Mutations in an antibody Fv directed at an actinomycete peroxiredoxin

Target peroxiredoxin: MMRHARLVAVVVAAAALFAGCSDGQVQRDGDSDRSGYIEGDGAVSTYPPAEREPAPDFSGPLLDGDDTFELADAAGDVVVLNVWGSWCPPCRKEAPGLQAVHEALRDQGVRFVGVNTRDDETAANAFEDEFGITYPSVFDPKGEALLAFRKTVPPGAIPSTLVIDRQGRIAARVLGAISETSLRQLVADIAAEDPTAS

Starting Fv: VH: QVQLQESGPGLVKPSQTLSLSCTVSGGSIDSWWQLTSWIRQYPGKGLEWIGYIDFFGITDYNPSLKSRITISQHTSENQFSLKLNSVTVADTAVYYCARPNGENNSPSFLAIWGQGTMVTVSS VL: QSVLTQPPSASGSPGQSVTISCTGTSSDVEELRFVSWYQHHPGKAPKLIISEVSNRPSGVPDRFSGSKSGNTASLTVSGLQAEDEAEYYCSSLADSDRLVFGGGTKLTVL

Predicted complex (target, then binder):
Amino acid sequence: MMRHARLVAVVVAAAALFAGCSDGQVQRDGDSDRSGYIEGDGAVSTYPPAEREPAPDFSGPLLDGDDTFELADAAGDVVVLNVWGSWCPPCRKEAPGLQAVHEALRDQGVRFVGVNTRDDETAANAFEDEFGITYPSVFDPKGEALLAFRKTVPPGAIPSTLVIDRQGRIAARVLGAISETSLRQLVADIAAEDPTAS
Amino acid sequence: QVQLQESGPGLVKPSQTLSLSCTVSGGSIDSWWQLTSWIRQYPGKGLEWIGYIDFFGITDYNPSLKSRITISQHTSENQFSLKLNSVTVADTAVYYCARPNGENNSPSFLAIWGQGTMVTVSS
Amino acid sequence: QSVLTQPPSASGSPGQSVTISCTGTSSDVEELRFVSWYQHHPGKAPKLIISEVSNRPSGVPDRFSGSKSGNTASLTVSGLQAEDEAEYYCSSLADSDRLVFGGGTKLTVL
């Protein structure tokens, strides 16, 4: 925990009521009232399939990359896109949960991609090493690639998570950090949808 | 809980520079990383957004005021400042600083406001 | 030049419902993005009561609700109480990513 970090925790508000208390990891420490509170869910918006808008074109160079991520290349997969910075305390709090959901769902047509913004490459790499992140991130230090999402994600809303369905439509948006349990349920529900979605 | 408090002169003469500060208190160092916005309210009128500054010191200003505004951060003092050059009577207002909270980590949703400070511009 | 238009006043009796509108009237606010509502009692700081069109922050009574249809957002205050007498402002993020406030509505509880 970075006590002198300049970044402040983010309130996450979402439906975390699904069964399946996932206590495989940490977090369910015995003192129920305060220590478990860290994983509040951000403002979660979900969109019924008939109301979903197509995700915009999005691409950018990968962190450490001689490669480029293209959102269009992920057609057919559910894409979980996470906007983050190494300096961001709620980004650090949610990182273990993001990685755990990535590992749990990677063989089910679910693809995680980060968007590292307002950061530098060395600090971003150190963050990934610290939290064992294995999914790629687009390196977007000036936020120029993120402008593609300006109608969905307010400028400066870090962290944010988008869930893009198998048809390339924005199915969910989380402003603020999200818990592992809520993210797992959200992504699993979208991944299980009928591909004709209506 | 994070609290914001504006401070500055109550009276400024025309053509001078108005300088205000916004002090962040009531939280850990983590609590001030979020965007801080400045808003003002003319007497008997509505709210006007002045601009904001983010954690990295990147600013965005209301175009109508951009040529006269500087917003700065002073991390070691847990403060943000607003300077407005060349003031006129039209700049008489209550000035607020405001920011989002953790529930909506969005600069568009100003959840935490200071009490405001009245600034009168008169000769 | 962007403008969010609100009625200058509204009124209702205790226990009734009142709806306040917020309409984007210029090209910079053709789509109301990230609409919020603020309650402002004289001499106090504004208070965020609705975010993202319809979300109610913790601690805001459920008699406050928000909605949006087309280029118009609405705040509904049901079960009016004397303390609801205040000025109400909508806000939206303009296409230039500038935060814009409406002109305000003075709500009187009769």

In the starting model, the VH loops met target Trp87, Pro90 and Arg118, mainly through aromatic side chains and one salt bridge. The VL loops covered target Arg150 to Pro155, where a helix runs into a loop, and reached Arg173 on a strand. Antibody residues are labelled VH or VL and numbered sequentially along each chain; unlabelled residues belong to the target. All structures and binding outcomes were computed predictions, and none was measured.

Trial 1. VH Asp30Gly/Ser106Trp had a strongly negative predicted effect relative to the starting design. VH Asp30, in CDR-H1, had only grazed Val8 and Pro89, while VH Ser106, in CDR-H3, had lain lightly against Pro154 and Ala157. The variant could not be placed reliably on the target. A bulky indole may not have fitted beside that target loop, or glycine may have loosened CDR-H1, but the two were not tested apart. The starting design remained the current lead.

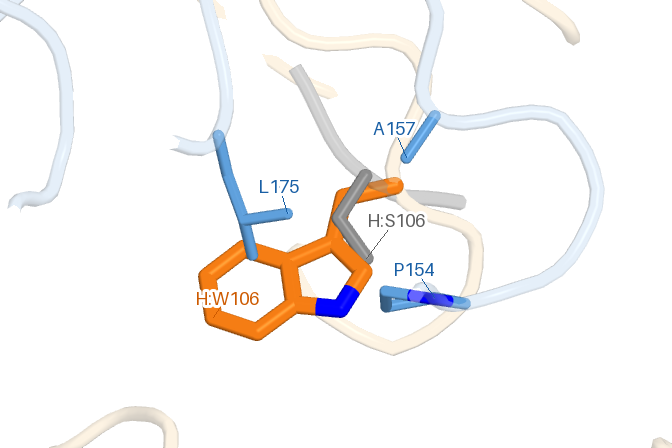
VH Ser106Trp superposed near target Pro154, Ala157 and Leu175, with the old side chain in gray, the new one in orange and target residues in blue. Only one of the repeated predictions is pictured each time, with dashes for its possible hydrogen bonds; the discussion ignores those that don't recur across predictions.

Trial 2. For VL Asn55Lys/Ala94Asp, the predicted effect was positive. Neither original residue had made a steady contact. The longer VL Lys55, in CDR-L2, packed against Gln27 and hydrogen-bonded to Ser45, whereas VL Asp94, in CDR-L3, still made no steady contact. The pose shifted, and VH Asp30 gained a salt bridge to Lys93. The reach of lysine was a plausible explanation, although its contribution was not isolated. Both mutations entered the current lead.

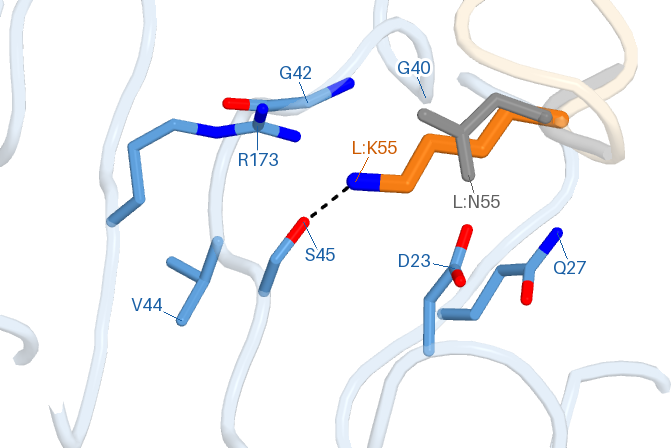
VL Asn55Lys superposed among target Gln27, Val44, Ser45 and Arg173.

Trial 3. VH Glu103Gly was predicted to be neutral. This CDR-H3 glutamate had packed against Tyr37, and glycine left only faint contact with Pro159 and Leu175. In the shifted pose, VL Glu31 packed against Lys151 and the VH Asp30 salt bridge disappeared. The glutamate side chain therefore seemed dispensable, and the current lead was unchanged.

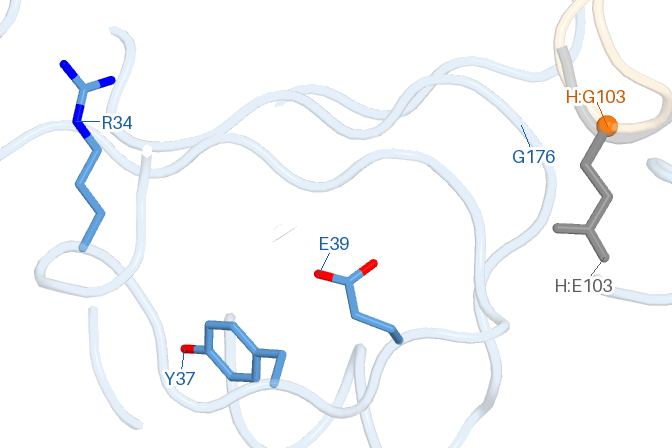
VH Glu103Gly with target Arg34, Tyr37, Glu39 and Gly176.

Trial 4. With VL Ser54Leu/Asp94Val came a large negative predicted effect. VL Ser54, in CDR-L2, had only brushed Gln27, and VL Asp94 had no steady partner. No dependable complex emerged, and the loss of such slight contacts did not explain why. Both mutations replaced polar side chains with hydrophobic ones, which may have disturbed the antibody's own loops. Neither was kept.

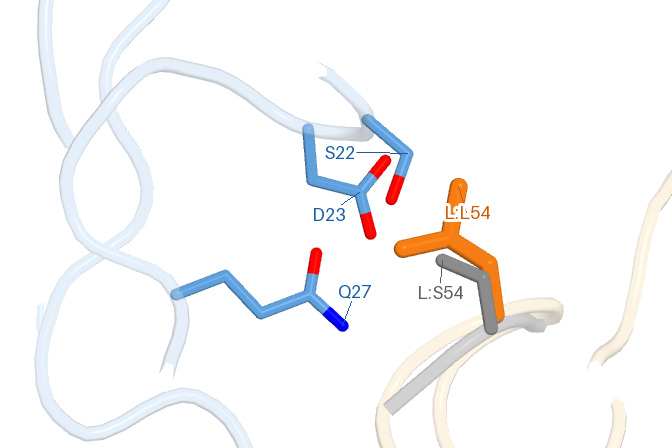
VL Ser54Leu superposed beside target Ser22, Asp23 and Gln27.

Trial 5. The predicted effect of VL Phe34Val was strongly negative. The CDR-L1 phenylalanine had packed across Thr152, Val153 and Pro154, and with valine the model found no credible binding pose. Aromatic rings stack well against proline, and a short, branched side chain probably could not span the same surface. As this was a single mutation, the loss could be assigned to this position. The current lead kept its phenylalanine.

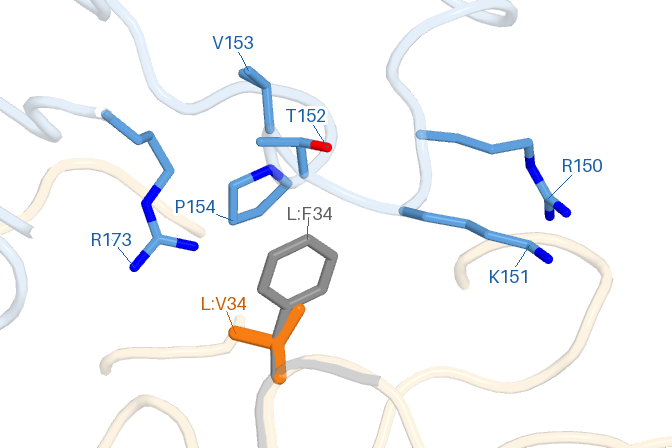
VL Phe34Val superposed against target Lys151, Thr152, Val153 and Pro154.

Trial 6. VH Asn104Asp/VL Ser58Thr left predicted binding essentially unchanged. VH Asn104, in CDR-H3, had skimmed Leu175, and aspartate lightly touched Leu175 and Gly176. VL Ser58, at the end of CDR-L2, had hydrogen-bonded to the Ser32 backbone, but threonine held no steady contact in the shifted pose. That hydrogen bond apparently mattered little, unless the other mutation offset its loss. The pair was not adopted.

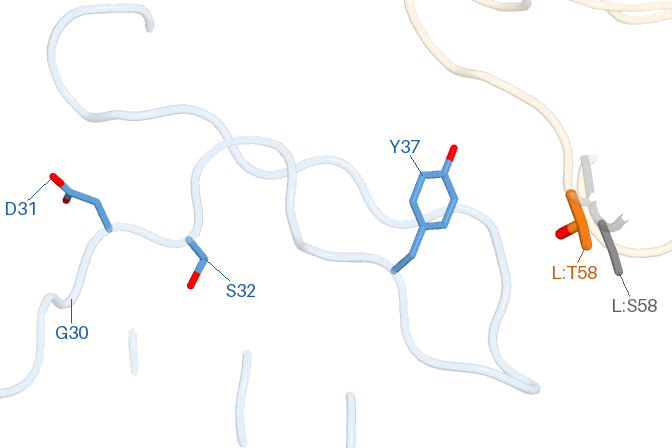
VL Ser58Thr near target Gly30, Asp31, Ser32 and Tyr37.

Trial 7. VL Phe34Leu/Pro57Arg gave a negative predicted effect. VL Leu34 retained packing on Pro154 but lost Thr152 and Val153. VL Pro57, in CDR-L2, had made no steady contact, and arginine merely brushed Gln25. As the pose moved, VH Ser106 and VH Pro107 lost their packing on Pro154 and Pro155, and the VH Asp30 salt bridge broke. Reduced coverage at VL position 34 would fit trial 5, though removing the proline could also have contributed. The current lead stood.

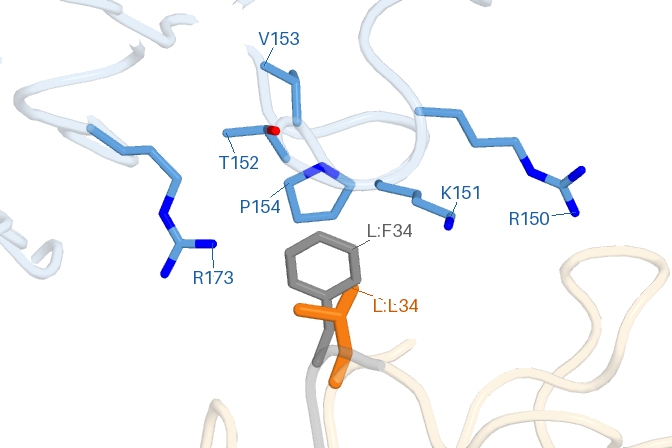
VL Phe34Leu beside target Lys151, Thr152, Val153 and Pro154.

Trial 8. VL Ser58Asn/Asp94Asn had a positive predicted effect. VL position 58 exchanged its hydrogen bond to the Ser32 backbone for packing against Tyr37, while VL position 94 remained without a steady partner. The pose shifted, costing the VH Asp30 salt bridge and the packing of VH Ser106 on Pro154, so the contacts alone did not explain the gain. The amide may have sat well against the tyrosine ring, or removing a charge may have helped CDR-L3. Both asparagines were carried into the current lead.

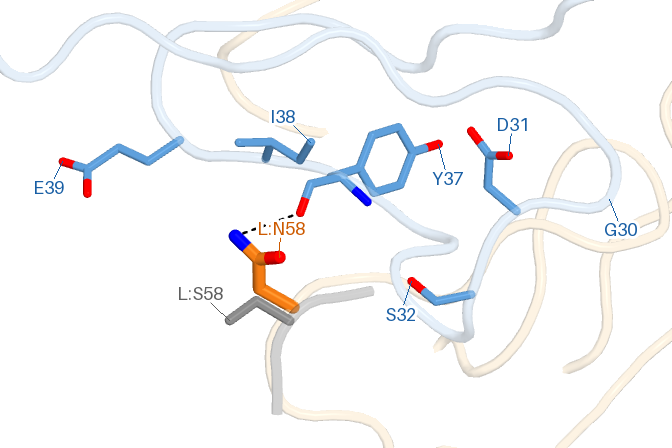
VL Ser58Asn with target Ser32, Tyr37, Ile38 and Glu39.

Trial 9. For VL Arg33Glu/Phe34Leu, the predicted effect was negative and large. VL Arg33, in CDR-L1, had hydrogen-bonded to the Arg150 backbone despite lying near that residue's like charge, and VL Phe34 had covered Lys151 through Pro154. The variant yielded no trustworthy pose. Glutamate might seem a better match for Arg150, but its carboxylate cannot donate a hydrogen bond to a backbone carbonyl. Since the aromatic ring was removed too, the cost of the charge reversal itself remained unknown. Both mutations were discarded.

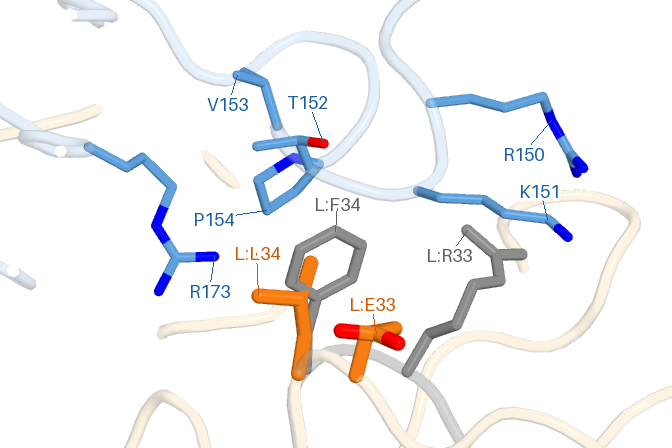
VL Arg33Glu/Phe34Leu superposed near target Arg150, Lys151, Thr152 and Pro154.

Trial 10. The predicted effect of VH Ile58Asp was positive. Isoleucine at this CDR-H2 position had made only glancing contact with Arg118, whereas aspartate formed a salt bridge to it. The pose adjusted, and VH Asn104 gained packing on Gly176. A guanidinium group can engage more than one carboxylate, so the new aspartate probably complemented the existing bridge from VH Asp54. This single mutation joined the current lead.

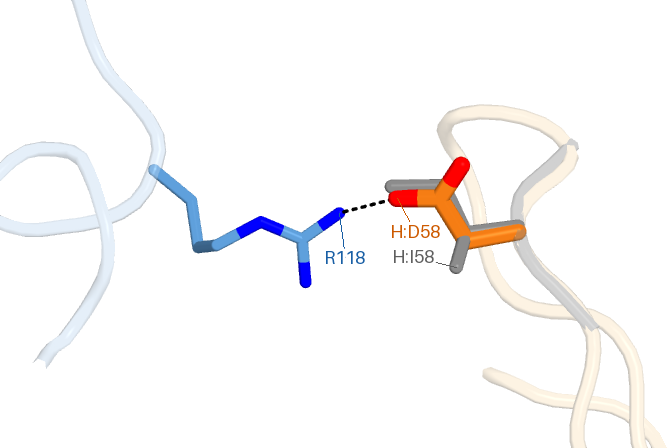
VH Ile58Asp superposed next to target Arg118.

Trial 11. VH Glu103Tyr had a neutral predicted effect. In the current lead, the glutamate had loosely touched Pro90, Ile158, Pro159, Gly176 and Ala177; tyrosine was just as loosely placed, near Ile38, Glu39, Asp41, Gly42 and Gly176. With the change in pose, VH Asn104 lost its hydrogen bond to the Pro159 backbone and its packing on Leu175 and Gly176. Meanwhile, VH Ser106 hydrogen-bonded to the Pro155 backbone and VL Leu93 packed on Pro155. These exchanges may have cancelled out, and tyrosine was not retained.

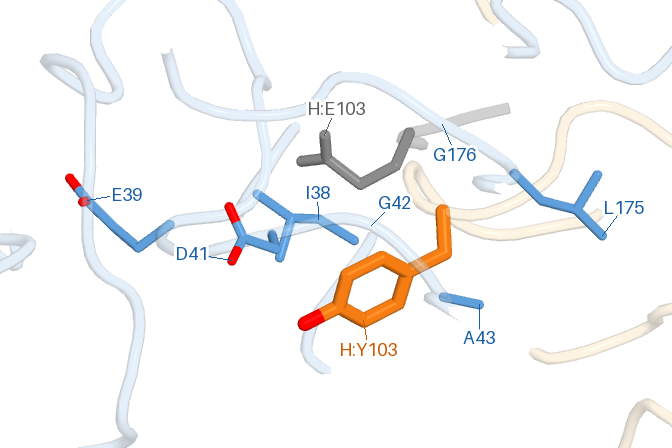
VH Glu103Tyr among target Ile38, Glu39, Asp41, Gly42 and Gly176.

Trial 12. VL Phe34Ile was negative in its predicted effect. Of the stretch from Lys151 to Pro154 that phenylalanine had covered, isoleucine packed only on Pro154. The pose moved, and VH Asn104 lost its packing on Ala157 and Gly176 and its hydrogen bond to the Pro159 backbone. Together with the valine and leucine variants, this suggested that hydrophobicity was insufficient without the breadth of the ring. The current lead was retained.

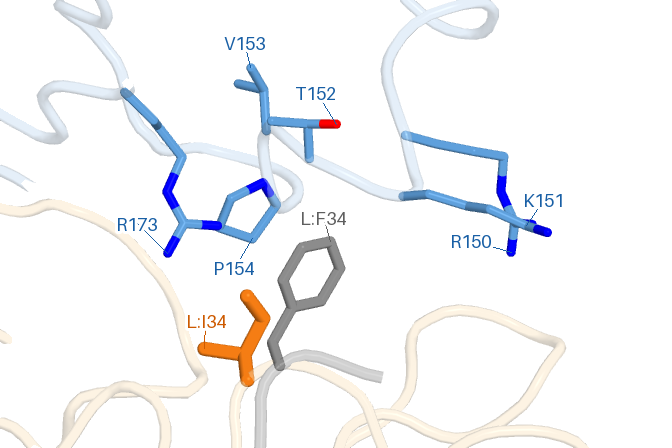
VL Phe34Ile against target Lys151, Thr152, Val153 and Pro154.

Trial 13. VH Asp30Met/Glu103Gln made no appreciable predicted difference. VH position 30 had no steady contact before or after. VH Gln103 kept the glutamate's faint contacts and added equally faint ones with Tyr37, Asp41 and Gly42, while a shift in pose cost VH Asn104 its packing on Gly176. Neither acidic side chain seemed to be needed, and neither replacement was taken forward.

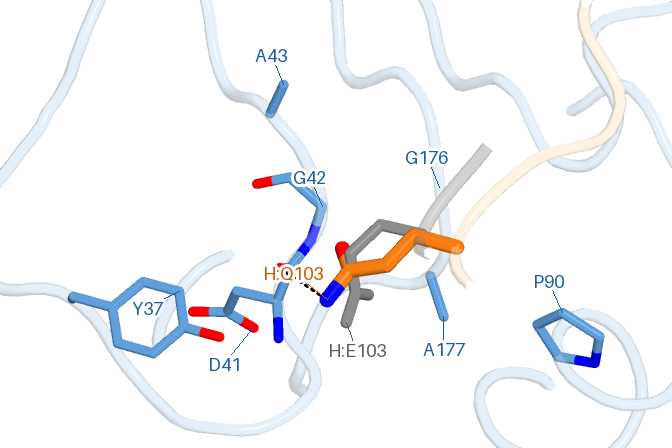
VH Glu103Gln near target Tyr37, Asp41, Pro90, Gly176 and Ala177.

Trial 14. VH Gly27Phe/Asp54Gln produced a negative predicted effect. VH position 27, in CDR-H1, made no steady contact with either residue. At VH position 54, the salt bridge to Arg118 became a hydrogen bond from a neutral amide. In the altered pose, VH Asn104 lost its contacts with Pro159 and Gly176, and VH Asn105 lost its backbone hydrogen bond to Ile158. New packing by VH Glu103 on Pro90, VH Ser106 on Pro154 and VL Glu31 on Lys151 evidently did not compensate. Weaker charge pairing at Arg118 would agree with trial 10, although replacing the glycine may also have strained CDR-H1. The current lead did not change.

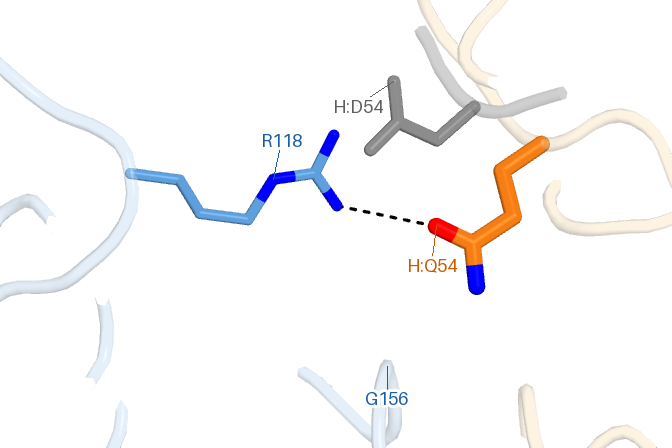
VH Asp54Gln with target Arg118 and Gly156.

The best design was the one from trial 10, which differed from the start by VH Ile58Asp and VL Asn55Lys/Ser58Asn/Ala94Asn. Its overall predicted effect was strongly positive, and its interface was modelled with confidence.

Final Fv: VH: QVQLQESGPGLVKPSQTLSLSCTVSGGSIDSWWQLTSWIRQYPGKGLEWIGYIDFFGDTDYNPSLKSRITISQHTSENQFSLKLNSVTVADTAVYYCARPNGENNSPSFLAIWGQGTMVTVSS VL: QSVLTQPPSASGSPGQSVTISCTGTSSDVEELRFVSWYQHHPGKAPKLIISEVSKRPNGVPDRFSGSKSGNTASLTVSGLQAEDEAEYYCSSLNDSDRLVFGGGTKLTVL

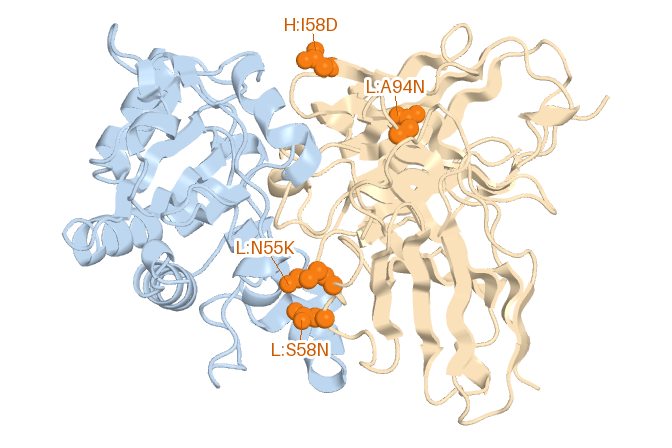
The whole final complex, with the target in pale blue, the Fv in pale orange and side chains that differ from the start as orange spheres.

The predictions favored a binder that met this target's basic residues with carboxylates and its prolines with rings. The best-supported choices were phenylalanine at VL position 34, spanning Lys151 to Pro154, and aspartate at VH position 58, sharing Arg118 with VH Asp54. The final model also paired VL Glu31 with Lys151, VL Glu52 with Arg173 and VL Asp97 with Arg150, and packed VH Trp33 on Pro89 and Pro90 and VH Phe56 on Trp87 and Arg118, although these residues were never varied. Compact CDR-H3 residues, VH Asn104 to VH Ser108, followed the loop from Pro154 to Pro159 through packing and backbone hydrogen bonds. At the edge, the favored design carried VL Lys55, which ended up hydrogen-bonded to the Val44 backbone, and asparagines at VL positions 58 and 94, none tested alone. VH position 103 tolerated very different side chains without benefit.

Above all, the predictions argued against smaller aliphatic residues at VL position 34. On the weaker evidence of paired mutations, they also disfavored neutralizing VH Asp54, reversing the charge of VL Arg33, placing a bulky residue at VH position 106, and making VL positions 54 and 94 hydrophobic.